Antibody variants against the Slit3 CTCK domain

The target was the CTCK domain of mouse Slit homolog 3 protein.

Target sequence: CMGEIVREAIRRQKDYASCATASKVPIMECRGGCGSQCCQPIRSKRRKYVFQCTDGSSFVEEVERHLECGCRACS

Starting antibody Fv, numbered sequentially along each chain: VH: QVQLVQSGAEVKKPGASVKVSCKASGYTDIGYEYNWMRQAPGQGLEWMGWIDSESLFTKYADKFQGRVTFTLDTSISTAYMELSRLRSDDTAVYYCARFSGWDDGEVYWGQGTLVTVSS VL: DVVMTQSPLSLPVTLGQPASISCRSSQSLVDSNGSTALHWYLQKPGQSPQLLIYKVSNRASGVPDRFSGSGSGTDFTLKISRVEAEDVGVYYCMQDLDGLYTFGQGTKLEIK

Modelled complex:
């Protein structure tokens, strides 16, 4: 079980506009086997990102960033 | 643990510019925002804006828009704040602060840089 | 613009007694995630500010449990259960809703 970094924009639909972070950001995806358990995030932090929208508006949102993956009971 | 060390005190004339540096040391595996604040003598804290360490996006408080510029040199872990067209009421201690995230309450402040603007 | 109003602005306290500081915002500080963007800082004499409480009630690392925060929406309170000499300084509430920051005026706590 390990975390892999994928760089991609974070996207939101806000009112009547499509919004995304201005650049690709590092996003952790948890991968790997855990026997009878599940490979999932076990440590995270929230970080502010600026979203830019198709209507020219922008906003700031705190988004959870996963920092570490591990084996835990599936839910 | 993160430590922020700012550049030394400055004395400037009205109309000049000042550039304050904020060097970070210590390890982190996530991005930060560098916030800049100031505090005039005997006054409260005033937020000037922030720069995002990953995207280099800047946000400036309206009061400073057009006069302030934030930059970051990631190769030496140093943030900069430049304030132009200085006035006597820009005399203050200028602080940088670095956030690692809200869920663990980690916020680090520099020691402050006194900028004096006098005729 | 969000306006943050603290009271009292001057708070003389007898050592060992409780202290309470109020902070009021001009609008709700609840963000789109349901979290409340209200924080408390202490600036001790001659020092840089330090975080005490984040998101209303969470103590920052190393902050004694005699400090507590409460409140909701627009009205917030910082409490110190027993004031110690090291608690002297200026207390600020701060909001960071939508990535724009505003400090309150500050409350100067002194031992009388």

Every structure and effect reported here came from a computed prediction of the interface, not from measurement.

1. Heavy-chain Glu33Phe replaced a CDR-H1 glutamate that only grazed target Lys48. When it came to predicted binding, this variant was far better than the start, and it was carried forward. The phenylalanine packed against target Lys48 and Val50, while heavy-chain Trp50 gained contact with target Val60. A nonpolar ring probably suited the valine and the lysine's hydrocarbon stem, outweighing two salt bridges lost from CDR-H2.

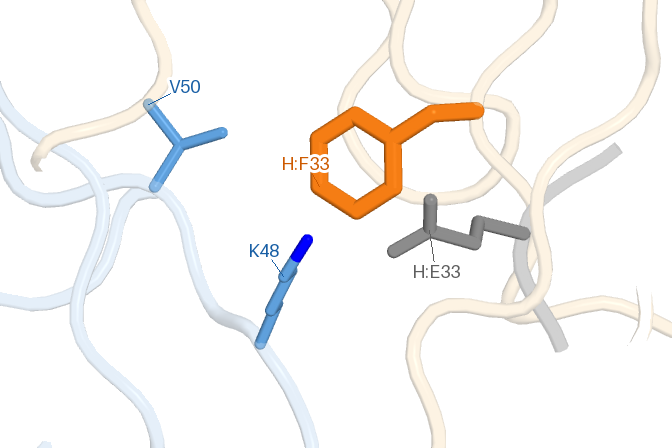
Heavy-chain Glu33Phe, with the old side chain in gray, the new one in orange, and target Lys48 and Val50 in blue. In every panel, a dashed line is a polar contact in that particular model; the text goes by what most predictions agree on, which may be fewer bonds.

2. Heavy-chain Ser55Phe/Gly101Tyr changed a CDR-H2 serine resting on target Ala22 and a CDR-H3 glycine hydrogen-bonded, backbone to backbone, with target Lys48. Predicted binding was flat against the best design so far, and neither replacement was kept. The rings added contacts with target Ser23 and Arg47, respectively, but heavy-chain Trp102 lost target Leu67, so gains and losses may have cancelled.

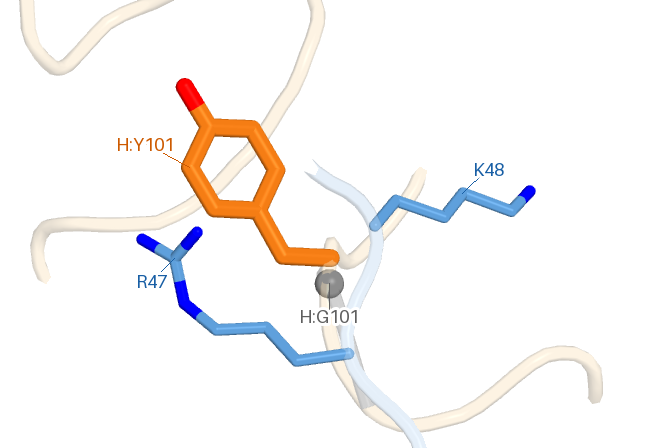
Heavy-chain Gly101Tyr beside target Arg47 and Lys48.

3. Light-chain Ala37Tyr/Asp98Gly changed a CDR-L1 alanine with no lasting target contact and a CDR-L3 aspartate whose backbone bonded to that of target Val60. Modelled engagement improved slightly, and both replacements were carried forward. The tyrosine packed against target Glu62 and hydrogen-bonded to it, while the glycine kept the backbone bond. The tyrosine's longer reach may have helped, though neither replacement was tested alone.

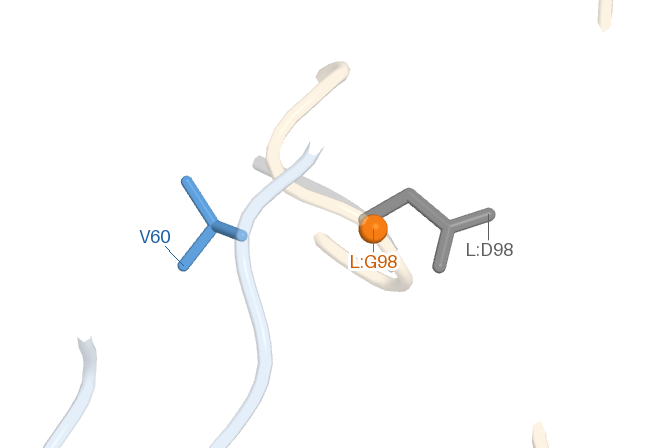
Light-chain Asp98Gly beside target Val60.

4. Heavy-chain Ser55Asp/Gly101Gln revisited the residues touching target Ala22 and the Lys48 backbone. The prediction suggested essentially unchanged binding, so the pair was set aside. The glutamine kept the backbone bond, leaned on target Lys48 and hydrogen-bonded to target Arg47. Looser CDR-H2 contacts perhaps offset this: the aspartate only skimmed the target, and heavy-chain Glu54 lost target Ser23.

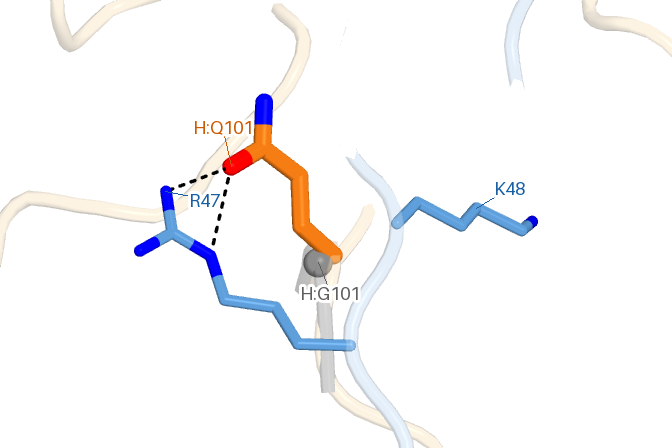
Heavy-chain Gly101Gln with target Arg47 and Lys48.

5. Heavy-chain Phe99Glu replaced a CDR-H3 ring that had no consistent target contact. It gave a computed affinity close to that of the best design so far and was not kept. The glutamate formed a salt bridge with target Lys48. The cost of stripping water from a charged group may have consumed what that bridge offered.

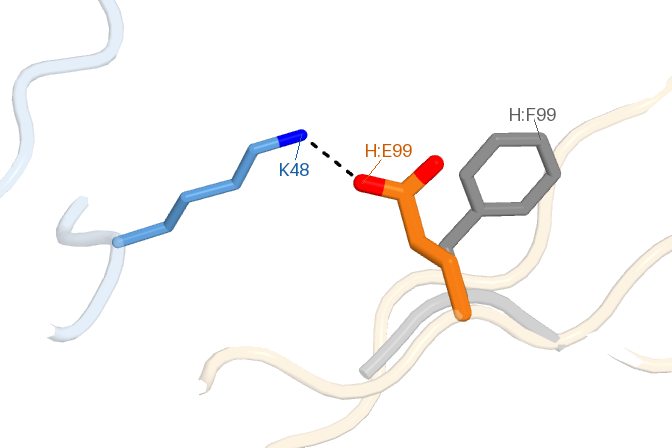
Heavy-chain Phe99Glu beside target Lys48.

6. Heavy-chain Ser55Thr/Gly101Ser made smaller changes at the contacts with target Ala22 and Lys48. For this pair, predicted binding stayed about where it was, and neither replacement was retained. Both contacts survived and the new serine met target Arg47, although heavy-chain Phe33 lost its packing against target Lys48. Heavy-chain position 101 seemed tolerant because its backbone made the hydrogen bond.

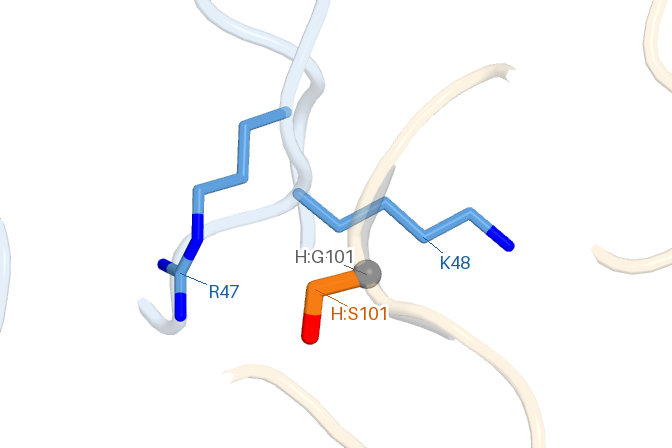
Heavy-chain Gly101Ser with target Arg47 and Lys48.

7. Heavy-chain Ser55Val/light-chain Asp31Gln changed the serine on target Ala22 and a CDR-L1 aspartate then lacking a stable target partner. Predicted binding fell far below the best design so far, and the pair was dropped. Both new side chains merely brushed the target, while heavy-chain Glu54 and Trp102 lost target Ser23 and Leu67, respectively. Disturbing CDR-H2 or removing negative charge near a basic surface could each have contributed.

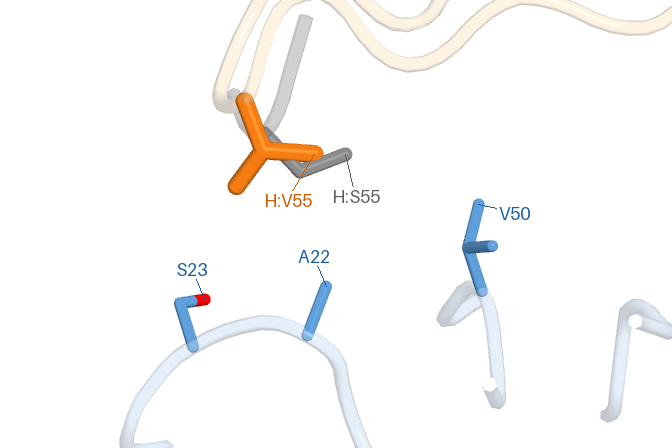
Heavy-chain Ser55Val with target Ala22, Ser23 and Val50.

8. Heavy-chain Ile30Gln/light-chain Gly99Leu altered a CDR-H1 residue grazing target Arg47 and a CDR-L3 residue grazing target Val60. The calculation suggested poorer binding, and neither was kept. The glutamine stayed marginal and the leucine packed against target Phe59, but heavy-chain Glu54 again lost target Ser23. Bulk in place of glycine may have shifted the fit, though this trial could not separate the two replacements.

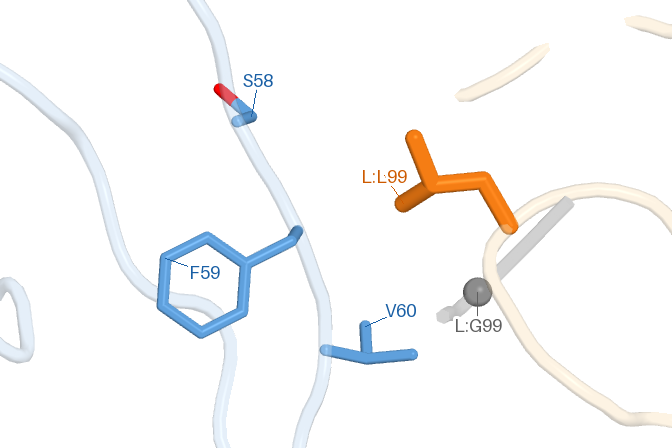
Light-chain Gly99Leu with target Ser58, Phe59 and Val60.

9. Heavy-chain Ser55Thr/Phe57Val changed the serine on target Ala22 and a CDR-H2 ring spanning target Val50, Gln52 and Ser58. Together they severely compromised predicted affinity and were discarded. Both new residues made only glancing contacts, and heavy-chain Phe33 and Trp50 lost target Val50 and Val60, respectively. The combination apparently loosened the hydrophobic core of the interface, although the threonine had been tolerated in trial 6.

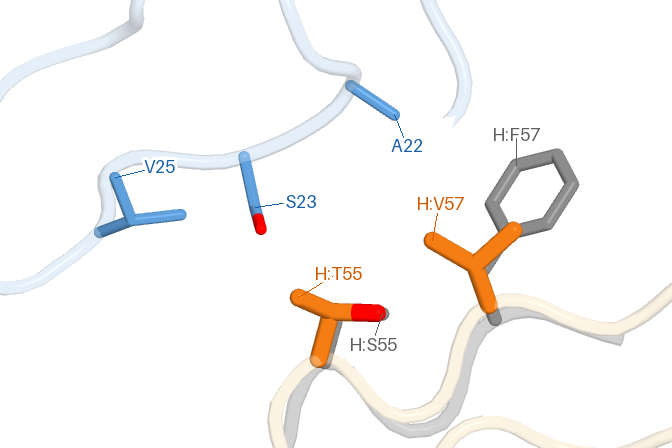
Heavy-chain Ser55Thr/Phe57Val with target Ala22, Ser23 and Val25, the old binder laid onto the new pose.

10. Heavy-chain Phe33Tyr added a hydroxyl to the ring lying against target Lys48 and Val50. With this replacement, predicted binding got far worse, so phenylalanine stayed. The tyrosine hydrogen-bonded to target Arg47 and the Lys48 backbone but left Val50, and heavy-chain Trp50 lost target Val60. Satisfying the hydroxyl probably pulled the ring away from more valuable nonpolar packing.

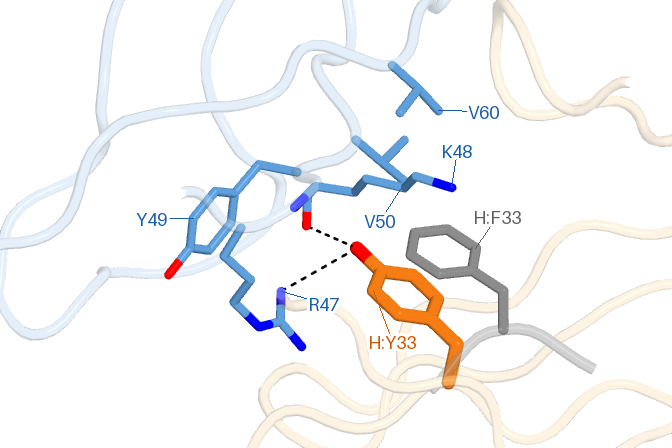
Heavy-chain Phe33Tyr with target Arg47, Lys48, Tyr49, Val50 and Val60.

11. Light-chain Ser35Asn lengthened a CDR-L1 residue in faint contact with target Arg46 and Glu62. Computed binding was level with the best design so far, which kept its serine. The asparagine rested against target Arg46, but without a new hydrogen bond that contact presumably added little.

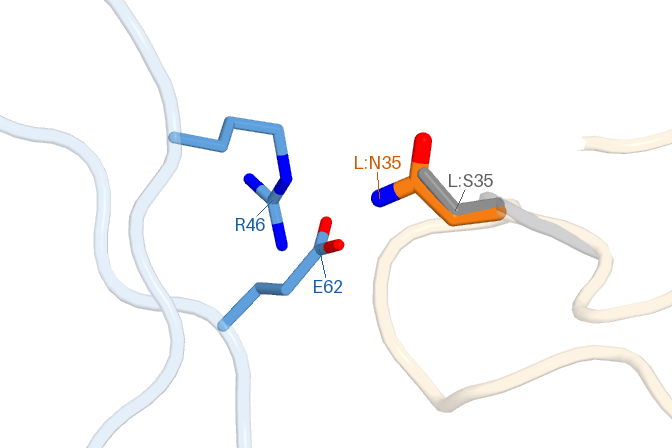
Light-chain Ser35Asn beside target Arg46 and Glu62.

12. Heavy-chain Asp29Phe/Gly101Ser changed a CDR-H1 aspartate with no persistent target contact and the glycine bonded to target Lys48. Modelled engagement was comparable to the best design so far, and the pair was not adopted. The serine again kept the backbone bond and touched target Arg47. The phenylalanine found no partner, probably lying too far out to matter.

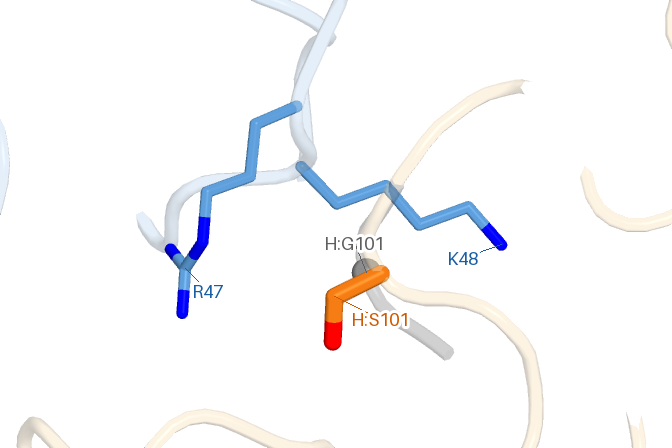
Heavy-chain Gly101Ser beside target Arg47 and Lys48.

13. Heavy-chain Glu54Tyr/light-chain Lys55Trp replaced two charged residues: the CDR-H2 glutamate had hydrogen-bonded to target Ser23 and paired with target Arg47, and the CDR-L2 lysine had paired with target Glu62. The prediction pointed to far poorer binding, and both replacements were dropped. The tyrosine lay against target Ser23 and Tyr49, the tryptophan against target Lys48 and Glu62, and light-chain Tyr37 lost its hold on that glutamate. Aromatic packing apparently could not repay two lost salt bridges and the neighbouring hydrogen bonds.

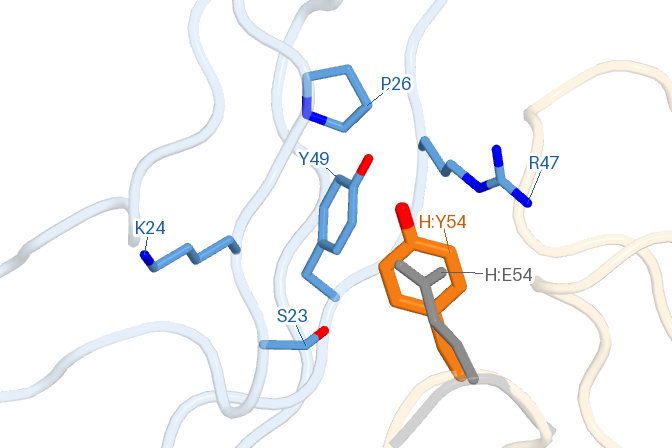
Heavy-chain Glu54Tyr with target Ser23, Arg47 and Tyr49.

14. Heavy-chain Tyr32Val/light-chain Gly98Asn changed a CDR-H1 tyrosine without regular target contact and the glycine bonded to target Val60. Expected affinity was roughly conserved, and neither was carried forward. The valine brushed target Arg47, and the asparagine preserved the backbone bond, which seemed to need no particular side chain.

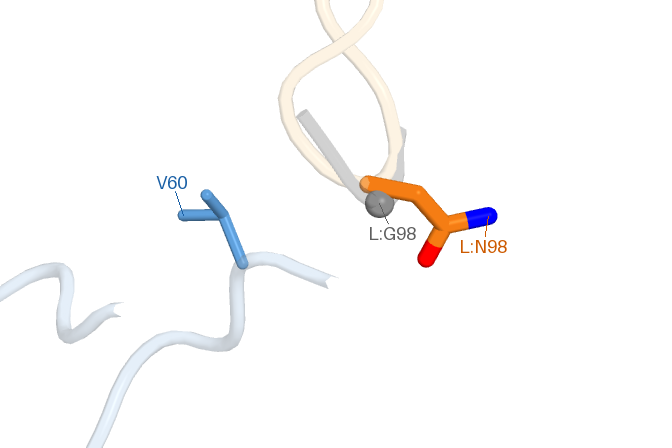
Light-chain Gly98Asn beside target Val60.

15. Heavy-chain Ile30Asp/Phe57Val changed the isoleucine grazing target Arg47 and the ring covering target Val50, Gln52 and Ser58. When it came to this pair, predicted binding got better, and both replacements were carried forward. The valine packed against target Val50, unlike in trial 9, where heavy-chain Ser55 had also changed. The aspartate hardly reached target Arg47, so direct contacts did not explain the gain, though longer-range attraction to the basic surface was plausible.

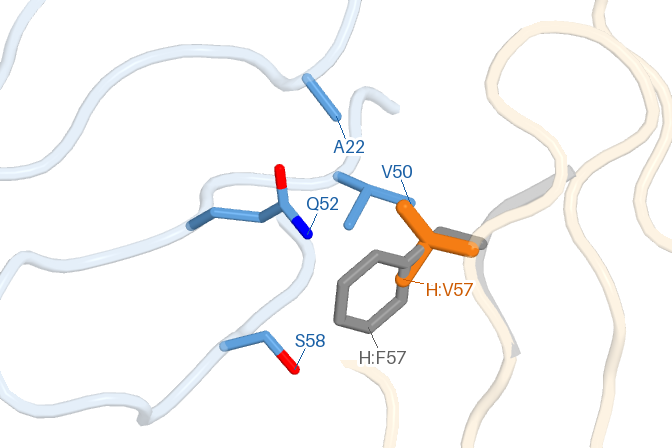
Heavy-chain Phe57Val with target Ala22, Val50, Gln52 and Ser58.

16. Heavy-chain Glu106Asp/light-chain Ser35Asn altered a CDR-H3 glutamate lacking a regular target partner and the serine near target Arg46 and Glu62. Predicted binding was flat against the best design so far, and the pair was left behind. Neither new residue engaged firmly, consistent with peripheral positions. Light-chain Asp31 lost a salt bridge it had by then formed with target Arg46, at no evident cost.

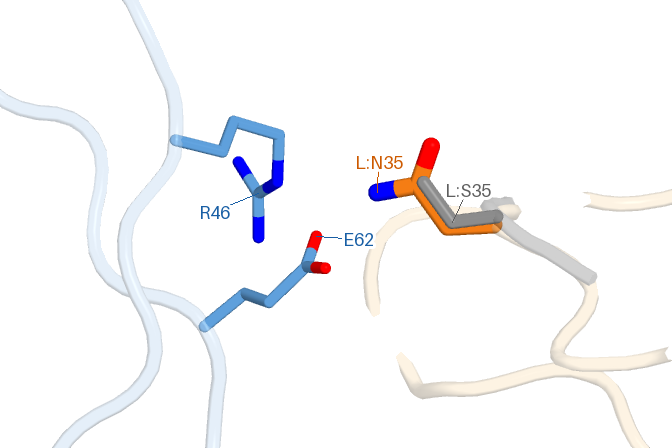
Light-chain Ser35Asn with target Arg46 and Glu62.

17. Light-chain Gly99Phe put a ring on the CDR-L3 glycine that skimmed target Val60. Modelled engagement was greatly reduced, and glycine was retained. The ring packed against target Lys48 and Val60, but heavy-chain Glu54 and Ser55 lost target Ser23 and Ala22. As with leucine in trial 8, bulk here probably levered the target away from those CDR-H2 residues.

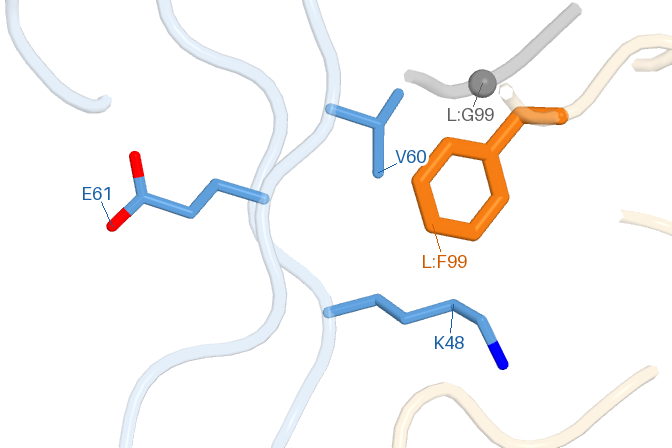
Light-chain Gly99Phe with target Lys48, Val60 and Glu61.

18. Heavy-chain Glu54Phe/light-chain Gly98Ile changed the glutamate holding target Ser23 and Arg47 and the glycine bonded to target Val60. The calculation indicated poorer binding, so neither was kept. The isoleucine preserved the backbone bond, while the phenylalanine lay against target Ser23, Arg47 and Tyr49. Losing the glutamate's hydrogen bond and salt bridge was a likely cause, as in trial 13, although neither trial isolated it.

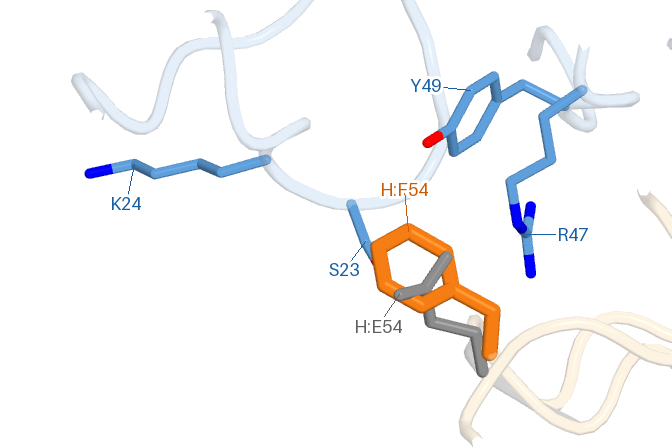
Heavy-chain Glu54Phe with target Ser23, Lys24, Arg47 and Tyr49.

19. Heavy-chain Asp30Asn/Ser55Ile neutralized the aspartate near target Arg47 and enlarged the serine on target Ala22. The pair gave a lower predicted affinity and was discarded. The isoleucine settled on target Val50, which heavy-chain Val57 no longer packed against, and heavy-chain Glu54 lost target Ser23. Crowding within CDR-H2, the missing charge, or both may have been responsible.

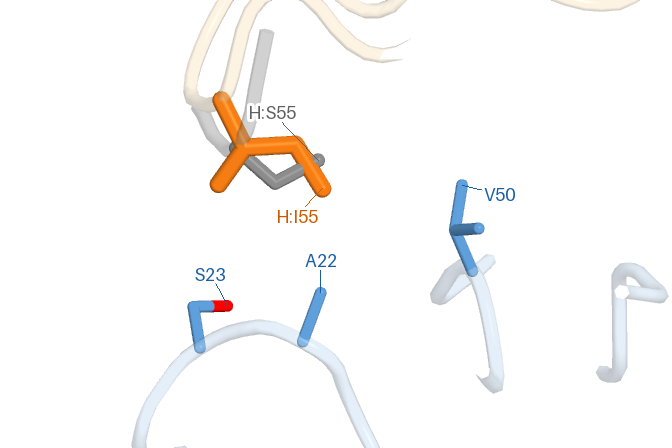
Heavy-chain Ser55Ile with target Ala22, Ser23 and Val50.

The best design overall came from trial 15 and carried heavy-chain Ile30Asp/Glu33Phe/Phe57Val and light-chain Ala37Tyr/Asp98Gly. Its interface was confidently modelled, and its predicted binding was far better than that of the start.

Final sequence: VH: QVQLVQSGAEVKKPGASVKVSCKASGYTDDGYFYNWMRQAPGQGLEWMGWIDSESLVTKYADKFQGRVTFTLDTSISTAYMELSRLRSDDTAVYYCARFSGWDDGEVYWGQGTLVTVSS VL: DVVMTQSPLSLPVTLGQPASISCRSSQSLVDSNGSTYLHWYLQKPGQSPQLLIYKVSNRASGVPDRFSGSGSGTDFTLKISRVEAEDVGVYYCMQDLGGLYTFGQGTKLEIK

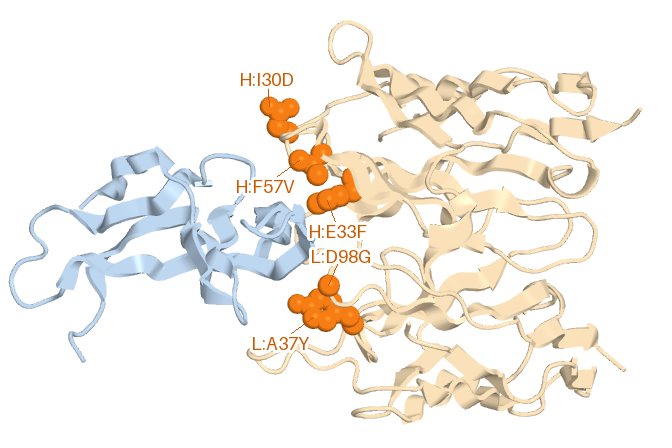
The whole final complex, with the target in pale blue, the binder in pale orange, and side chains that differ from the start as orange spheres.

The predictions favored nonpolar packing over target Val50 and Val60, supplied by heavy-chain Phe33, Trp50 and Val57. Phenylalanine at heavy-chain position 33 had the clearest support, far outperforming both glutamate and tyrosine, whereas the valine's result depended on the accompanying replacement. Heavy-chain Trp102 covered a second patch formed by target Lys45, Arg47, Arg65 and Leu67.

Around this packing, the favored design matched charges. Heavy-chain Asp104 and Glu54 paired with target Lys45 and Arg47, and light-chain Asp31 and Asp96 with target Arg46 and Lys48. Light-chain Lys55 and Tyr37 held target Glu62. Backbone hydrogen bonds joined heavy-chain Gly101 and Asp103 to target Lys48 and Arg46, and light-chain Gly98 to target Val60; larger side chains at those two glycines brought no evident benefit.

The predictions also favored keeping light-chain Gly99 and heavy-chain Ser55, which no tested variant improved upon. They argued against bulk at light-chain position 99, a hydroxyl on the ring at heavy-chain position 33, and trading salt bridges for aromatic packing. A new contact was worth judging by what it displaced elsewhere in the interface.